Student: What are we starting from?

Tutor: An 82-residue helical minibinder against cyclic pyranopterin monophosphate synthase. The structures and binding effects we discuss, however plausible, are computed rather than measured.

Student: Here is the target: MSKLTHVNHQGEANMVDVSSKDSTTRSAKAMAKILMKSATLQKIKDNDFKKGDVLSVARIAGIMAAKQTHHLIPMCHSLNLSKVSVDFEFIENGVQITTFAKLNAQTGVEMEALTAASIAALTIYDMCKAVDRFMQITDVQLLEKQGGKSGQWSNDTQHSRQTSKDHD

And the starting binder: GFNLSAPVRVKFLRFLAEELQQKRGQLGPDQEGDIKAADAVRQQIRDALASGSRKAQEEAIDAALELLRKIDPELYEQLMAN

Here is the predicted structure of the unmutated complex.
């Protein structure tokens, strides 16, 4: 039986119920940088902060934030992430943070990866601010996003997804 | 072992309690011992938070991590990553 799915008869596809999307493996990788004085960076490397290991606390905070993103970002769904990682790399003038999130779901996990990177950066800021008042968080951005396939959806009811093309 | 300030320690304990509750719900009936352990550690966390005792709170973190090592090893490995 064909069912009328929208009231607009001009052929607009935005009336299709997107709740029928298949649950697929979704993953995302994001980054942030936090820039700081060389002396501050050396103190992080030396684990010379009274509040504890700066990077270990930031990792915990990032993992917690990823799993609580739906409490922070109003348009995000509650997701049971199967994997979250927060990794750090020392760069010349600071710390680069790389986050990864993965689950089987009907929606992507880019916001969870971005939130993890952001909160990890803020946690480094908070722990180090007594010795460095003007650290800068930069380059909060999505690096990769994978999973799902193009579904039929309304342009007004879901996050846009990059469509794959079989040619470039 | 983490060396956490009191505000961080309290938030981490609440996070661990939530994770144990969620994982507990995924355990099967043949894992009754792990279900009981999760309930016991969650109660230990509540008691430690109510007491305000640093020692009790650190002990509750260790107990939660040790149980997660068994019932949610992927989360344990992510929390303990270098």
């Amino acid at each position: 039986m064909s069912k009328l799915t929208h009231v607009n008869h001009q052929g607009e596809a935005n009336m299709v119920d997107v709740s029928s999307k298949d649950s697929t493996t979704r993953s995302a990788k994001a980054m942030a940088k936090i820039l700081m004085k060389s002396a501050t960076l050396q103190k992080i490397k030396d684990n010379d902060f009274k509040k504890g290991d700066v990077l270990s606390v930031a990792r915990i905070a990032g993992i917690m934030a990823a799993k609580q993103t739906h409490h922070l970002i109003p348009m995000c769904h509650s997701l049971n992430l199967s994997k979250v990682s927060v990794d750090f790399e020392f760069i010349e003038n600071g710390v680069q943070i790389t986050t990864f999130a993965k689950l089987n779901a009907q929606t992507g996990v880019e916001m969870e990866a971005l939130t993890a990177a952001s909160i990890a950066a803020l946690t480094i800021y908070d722990m180090c601010k007594a010795v460095d008042r003007f650290m800068q968080i930069t380059d909060v951005q999505l690096l990769e996003k994978q999973g799902g396939k193009s579904g039929q959806w309304s342009n007004d009811t879901q996050h846009s997804r990059q469509t794959s093309k079989d040619h470039d | 072992g983490f060396n956490l300030s009191a505000p961080v320690r309290v938030k981490f304990l609440r996070f661990l309690a939530e994770e144990l509750q969620q994982k507990r719900g995924q355990l099967g009936p043949d894992q009754e011992g792990d279900i009981k352990a999760a309930d016991a550690v969650r109660q230990q966390i509540r008691d430690a938070l109510a007491s305000g005792s640093r020692k009790a709170q650190e002990e509750a973190i260790d107990a939660a991590l040790e149980l997660l090592r068994k019932i949610d090893p992927e989360l344990y490995e992510q929390l303990m990553a270098n």

How do they fit together?

Tutor: The binder lies against a target helix that includes R59, I60, M64 and K67. Binder F2 and F12 rest on target I60, F15 rests on M64 and K67, and E19 forms a salt bridge with K67. Binder Q78 meets the target strand at V84 and S85, and the backbone of A81 hydrogen-bonds to target R59. Each variant is built on the best design so far, the template, and compared with it.

Student: I'm worried that E18N with E74D might wreck binding. Should I be?

Tutor: No, the prediction leaves binding about the same. Binder E18 only grazes target Q68, and N18 has no steady contact. Binder E74 brushes target S82 and K83, while the shorter D74 brushes just S82. Little seems to depend on these contacts, and the template stays.

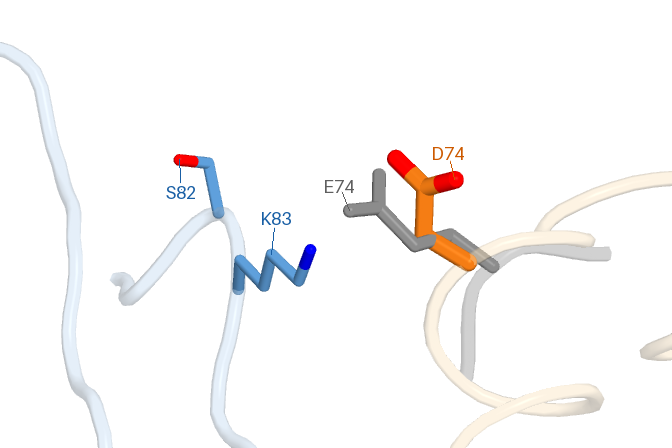
E74D beside target S82 and K83, with the old side chain gray, the new one orange and target residues blue. In every panel, a dashed line is a polar contact in that particular model; only those that persist from model to model count as bonds in the text.

Student: Does the E74R and L75A variant gain or lose affinity?

Tutor: It loses predicted affinity. Binder E74 lies near target K83, and L75 lightly touches target I63 and K67. Arginine might repel K83, and alanine removes hydrophobic bulk, but the variant has no reliable pose and the two effects can't be separated.

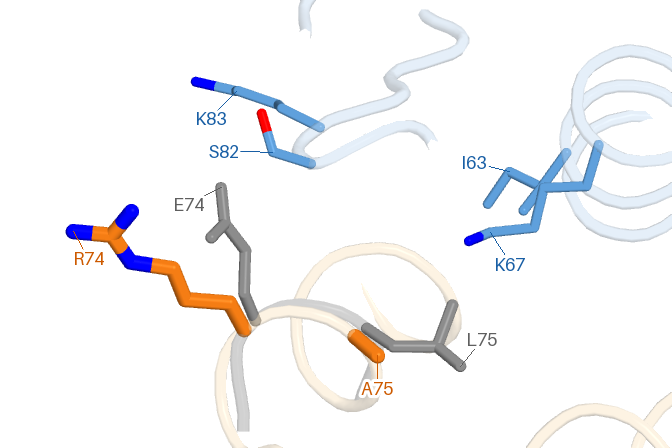
E74R and L75A laid onto the template's pose, near target I63, K67, S82 and K83.

Student: What happens if we go with L4F and E19D?

Tutor: Predicted binding is roughly unchanged. Binder L4 skims target V57, whereas F4 packs against V57 and I60, and D19 keeps the salt bridge to target K67. Binder Q26 gains a hydrogen bond to target N80, while N3 leaves target G52. Gains and losses may cancel, and neither mutation is kept.

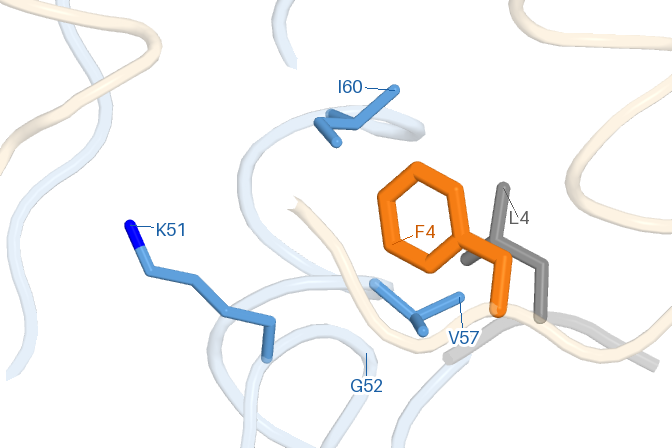
L4F with target K51, G52, V57 and I60.

Student: I need a binder at least as good as the template. Does F2I clear that bar?

Tutor: Yes, it is predicted to match it, though it doesn't replace it. Isoleucine rests on target I60 as phenylalanine does, so this loop position apparently doesn't need an aromatic ring.

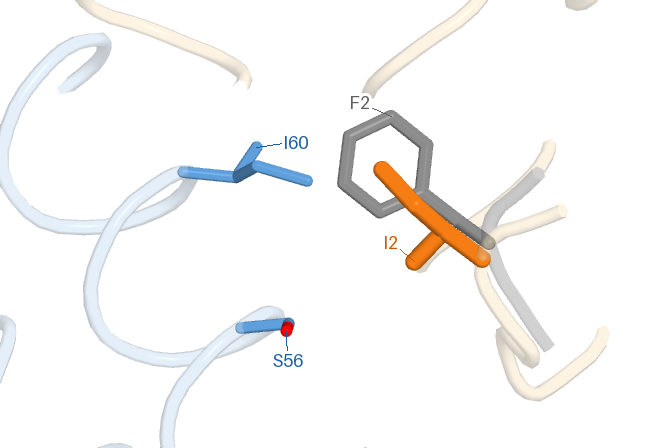
F2I beside target S56 and I60.

Student: Is E19Q with L79K a neutral change?

Tutor: No, it's predicted to be detrimental, and the pose becomes uncertain. Glutamine lacks the charge that pairs binder E19 with target K67. Binder L79 sits at the edge of target R59, I60 and I63, where lysine would put a positive charge beside an arginine and hydrophobic side chains. Either could hurt.

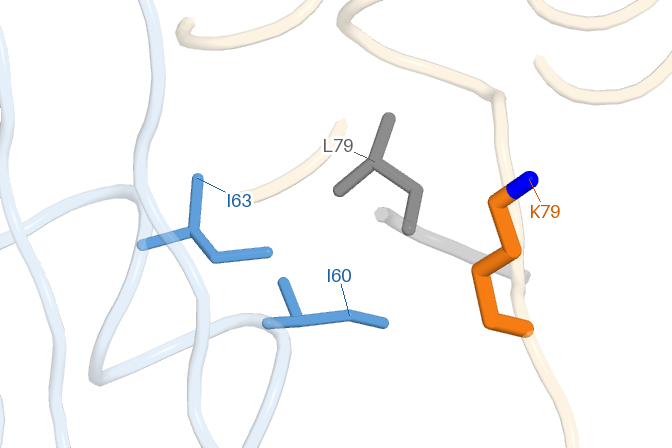
L79K laid onto the template's pose, near target I60 and I63.

Student: How does F15S affect the thermodynamic favourability of binding?

Tutor: It goes down in the prediction. Binder F15 covers target M64 and part of K67, which small, polar serine presumably cannot do. No dependable pose emerges to show what takes its place.

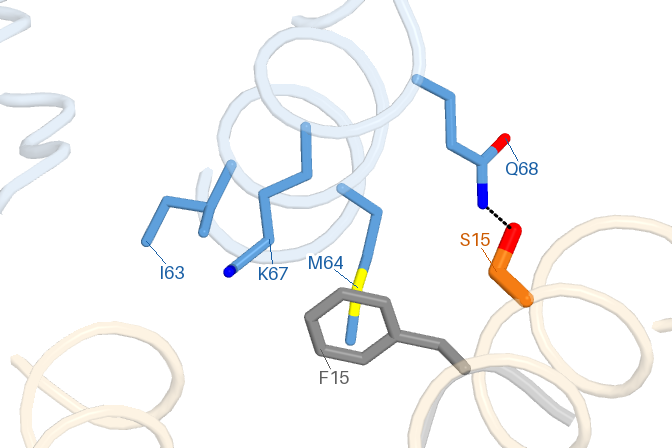
F15S with target I63, M64, K67 and Q68.

Student: Should I worry that V8F might wreck binding?

Tutor: No, it is predicted to enhance binding greatly. Binder V8, on the first helix, hardly reaches target V57. The phenylalanine spreads across V57, I60, A61 and M64, probably burying a hydrophobic patch that valine is too short to cover. This variant becomes the template.

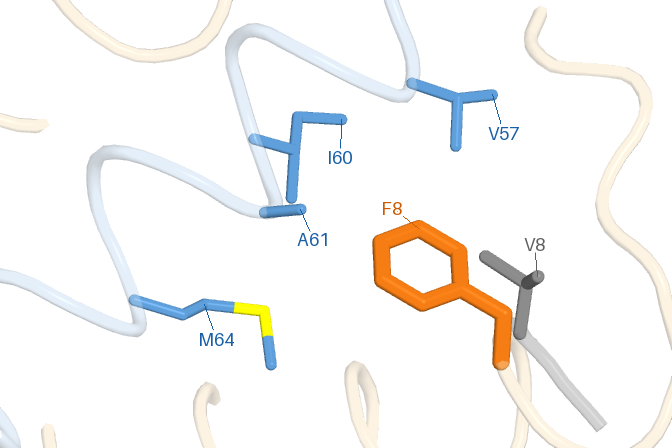
V8F with target V57, I60, A61 and M64.

Student: Does the E19W and Q22T variant gain or lose affinity?

Tutor: It is computed to lose affinity. Binder W19 packs on target K67 but gives up the salt bridge, while T22, like Q22, just grazes target N80. Binder Q78 also shifts toward target S85, losing its contact with K83 and its hydrogen bond to the V84 backbone. The missing charge pair is a plausible cause, though it isn't isolated.

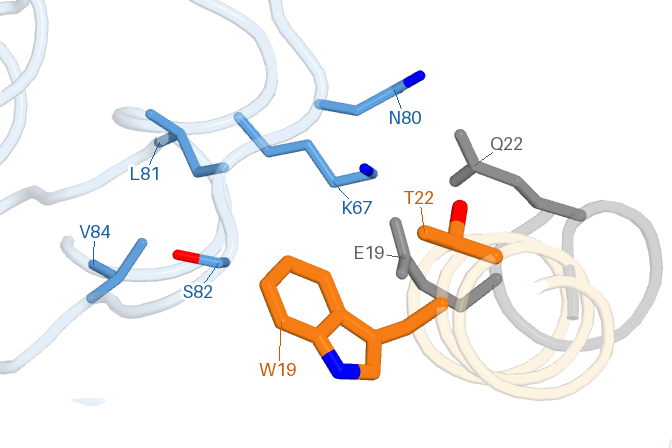
E19W and Q22T with target K67, N80, L81, S82 and V84.

Student: What happens with K11F and L75Y?

Tutor: Predicted binding gets much weaker. Binder K11 only brushes target M64, and L75 brushes target I63 and K67. Two new rings might crowd the interface, but without a trustworthy pose the contacts can't explain the loss.

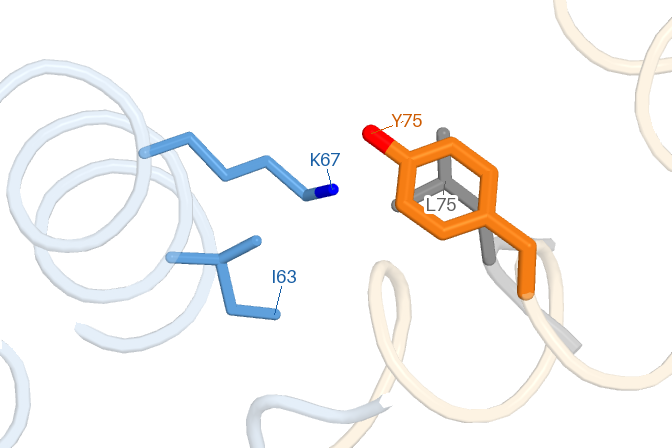
L75Y laid onto the template's pose, near target I63 and K67.

Student: Is D62E at least as good as the template?

Tutor: Yes, it is expected to match it. Neither acid makes steady target contact from the binder's third helix. Binder N3 picks up a hydrogen bond to the backbone of target K50, with no evident benefit, so we keep the template.

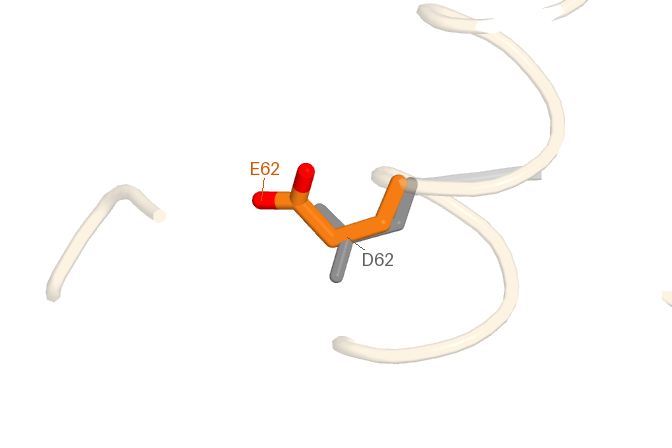
D62E, with no target residue close enough to be drawn.

Student: Is F8Y neutral for binding?

Tutor: No, it's detrimental in the model. Tyrosine still packs on target V57, I60 and A61, and adds hydrogen bonds to the backbone of V57 and A61, but it loses M64. Those bonds may not repay the lost packing and the cost of pulling a hydroxyl out of water.

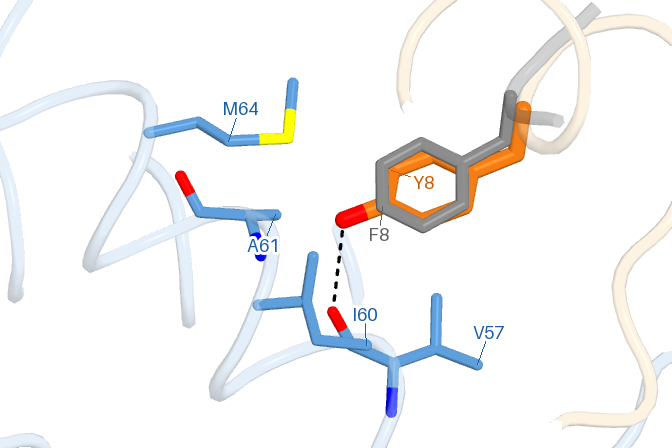
F8Y with target V57, I60, A61 and M64.

Student: How does L79P affect the favourability of binding?

Tutor: Predicted favourability drops sharply, and no clear pose remains. In this template, binder L79 packs against target I60 and I63. Proline lacks leucine's reach and its backbone hydrogen-bond donor, so it probably both removes packing and distorts the fourth helix.

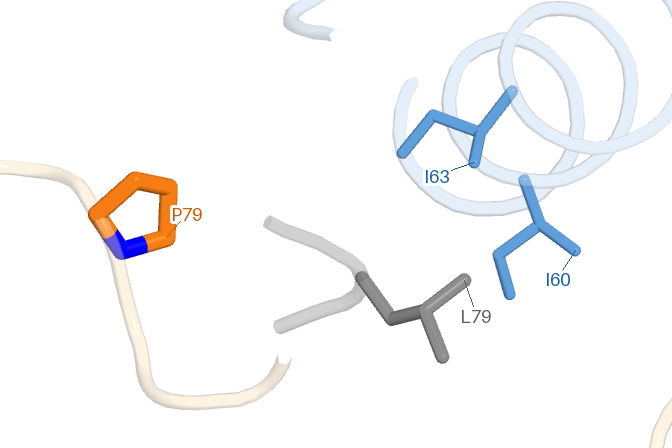
L79P laid onto the template's pose, near target I60 and I63.

Student: Might F12Q with E18N wreck binding?

Tutor: Yes, binding is predicted to worsen severely. Binder F12 packs on target I60, whereas Q12 merely skims I60 and M64. The loosening spreads: binder F2 loses target S56 and I60, and F8 loses A61. N18 again gives up only a faint touch on target Q68. Since E18N was tolerated in an earlier pair, F12Q is the likelier cause, though it isn't tested alone.

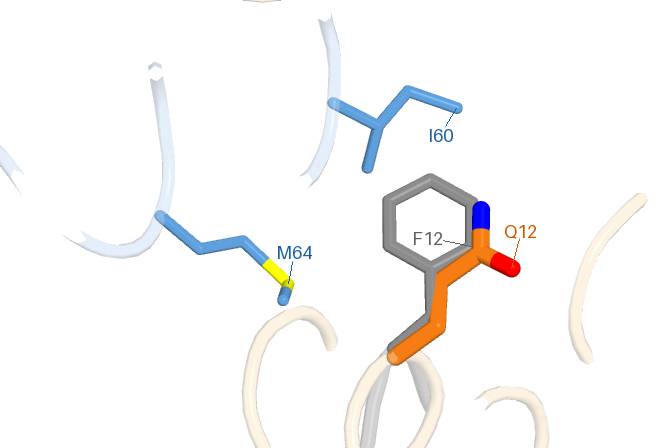
F12Q beside target I60 and M64.

Student: Does the Q78G and N82Q variant gain or lose affinity?

Tutor: It gains predicted affinity and becomes the template. Binder Q78 packs on target K83 and V84 and hydrogen-bonds to the V84 backbone, while G78 only grazes R59, I63 and V84. Binder N82 hardly meets target R59, but Q82 hydrogen-bonds to it through the backbone. Binder F2 also loses target S56. Glycine might let the chain's end settle closer, but neither mutation can take the credit alone.

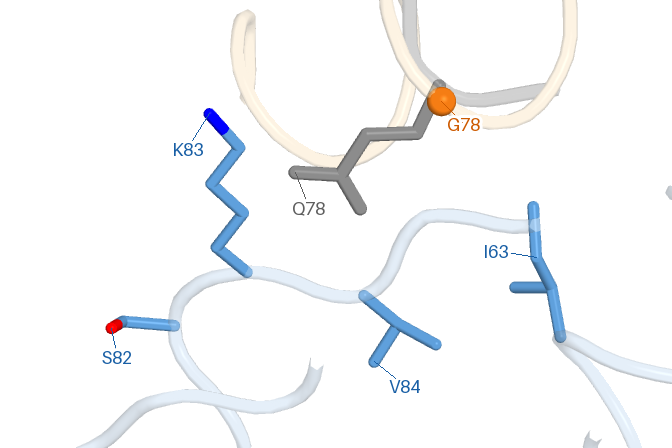
Q78G with target I63, S82, K83 and V84.

Student: What happens if we go with L75D?

Tutor: Predicted binding gets far weaker. Binder L75 lightly touches target I63 and K67, and D75 forms a salt bridge with K67. Binder F2 regains target S56, but K23 comes close to the like-charged K67. That repulsion, or a charge replacing a leucine that may support the binder's fold, could outweigh the new bridge.

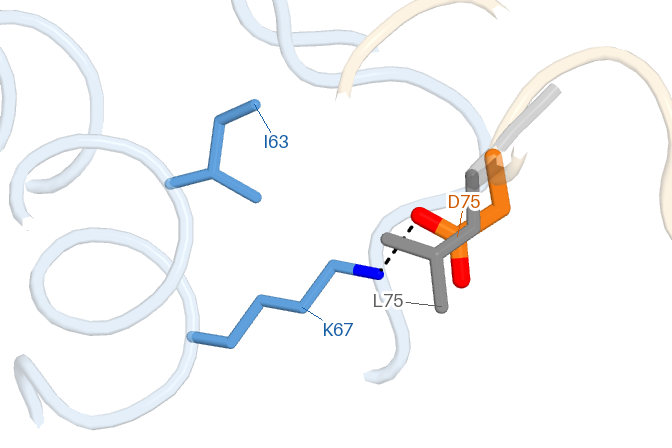
L75D beside target I63 and K67.

Student: Which design comes out best overall?

Tutor: The one carrying V8F, Q78G and N82Q. It has a confidently modelled interface and is predicted to bind far better than the start.

Its sequence is: GFNLSAPFRVKFLRFLAEELQQKRGQLGPDQEGDIKAADAVRQQIRDALASGSRKAQEEAIDAALELLRKIDPELYEGLMAQ

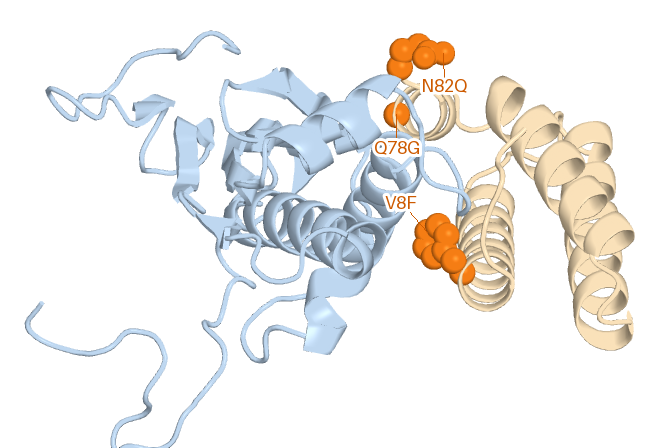
The whole final complex, with the target pale blue, the binder pale orange and side chains that differ from the start as orange spheres.

Student: So what does this target want from a binder?

Tutor: The predictions favor hydrophobic cover for the target helix from V57 to M64. That means phenylalanine at binder positions 8, 12 and 15, leucine at 79, and phenylalanine or isoleucine at 2. At the edges, they favor an acid at binder position 19 for target K67, and backbone hydrogen bonds from binder 81 and 82 to target R59, with G78 and Q82 taken together.

They disfavor polar replacements for the central rings, even tyrosine at 8, and proline at 79. Binder L75 is best left alone despite its light contact, since every variant that changes it fares worse. An added hydrogen bond or salt bridge is not enough to raise predicted affinity here; the clearest gain comes from filling the hydrophobic patch.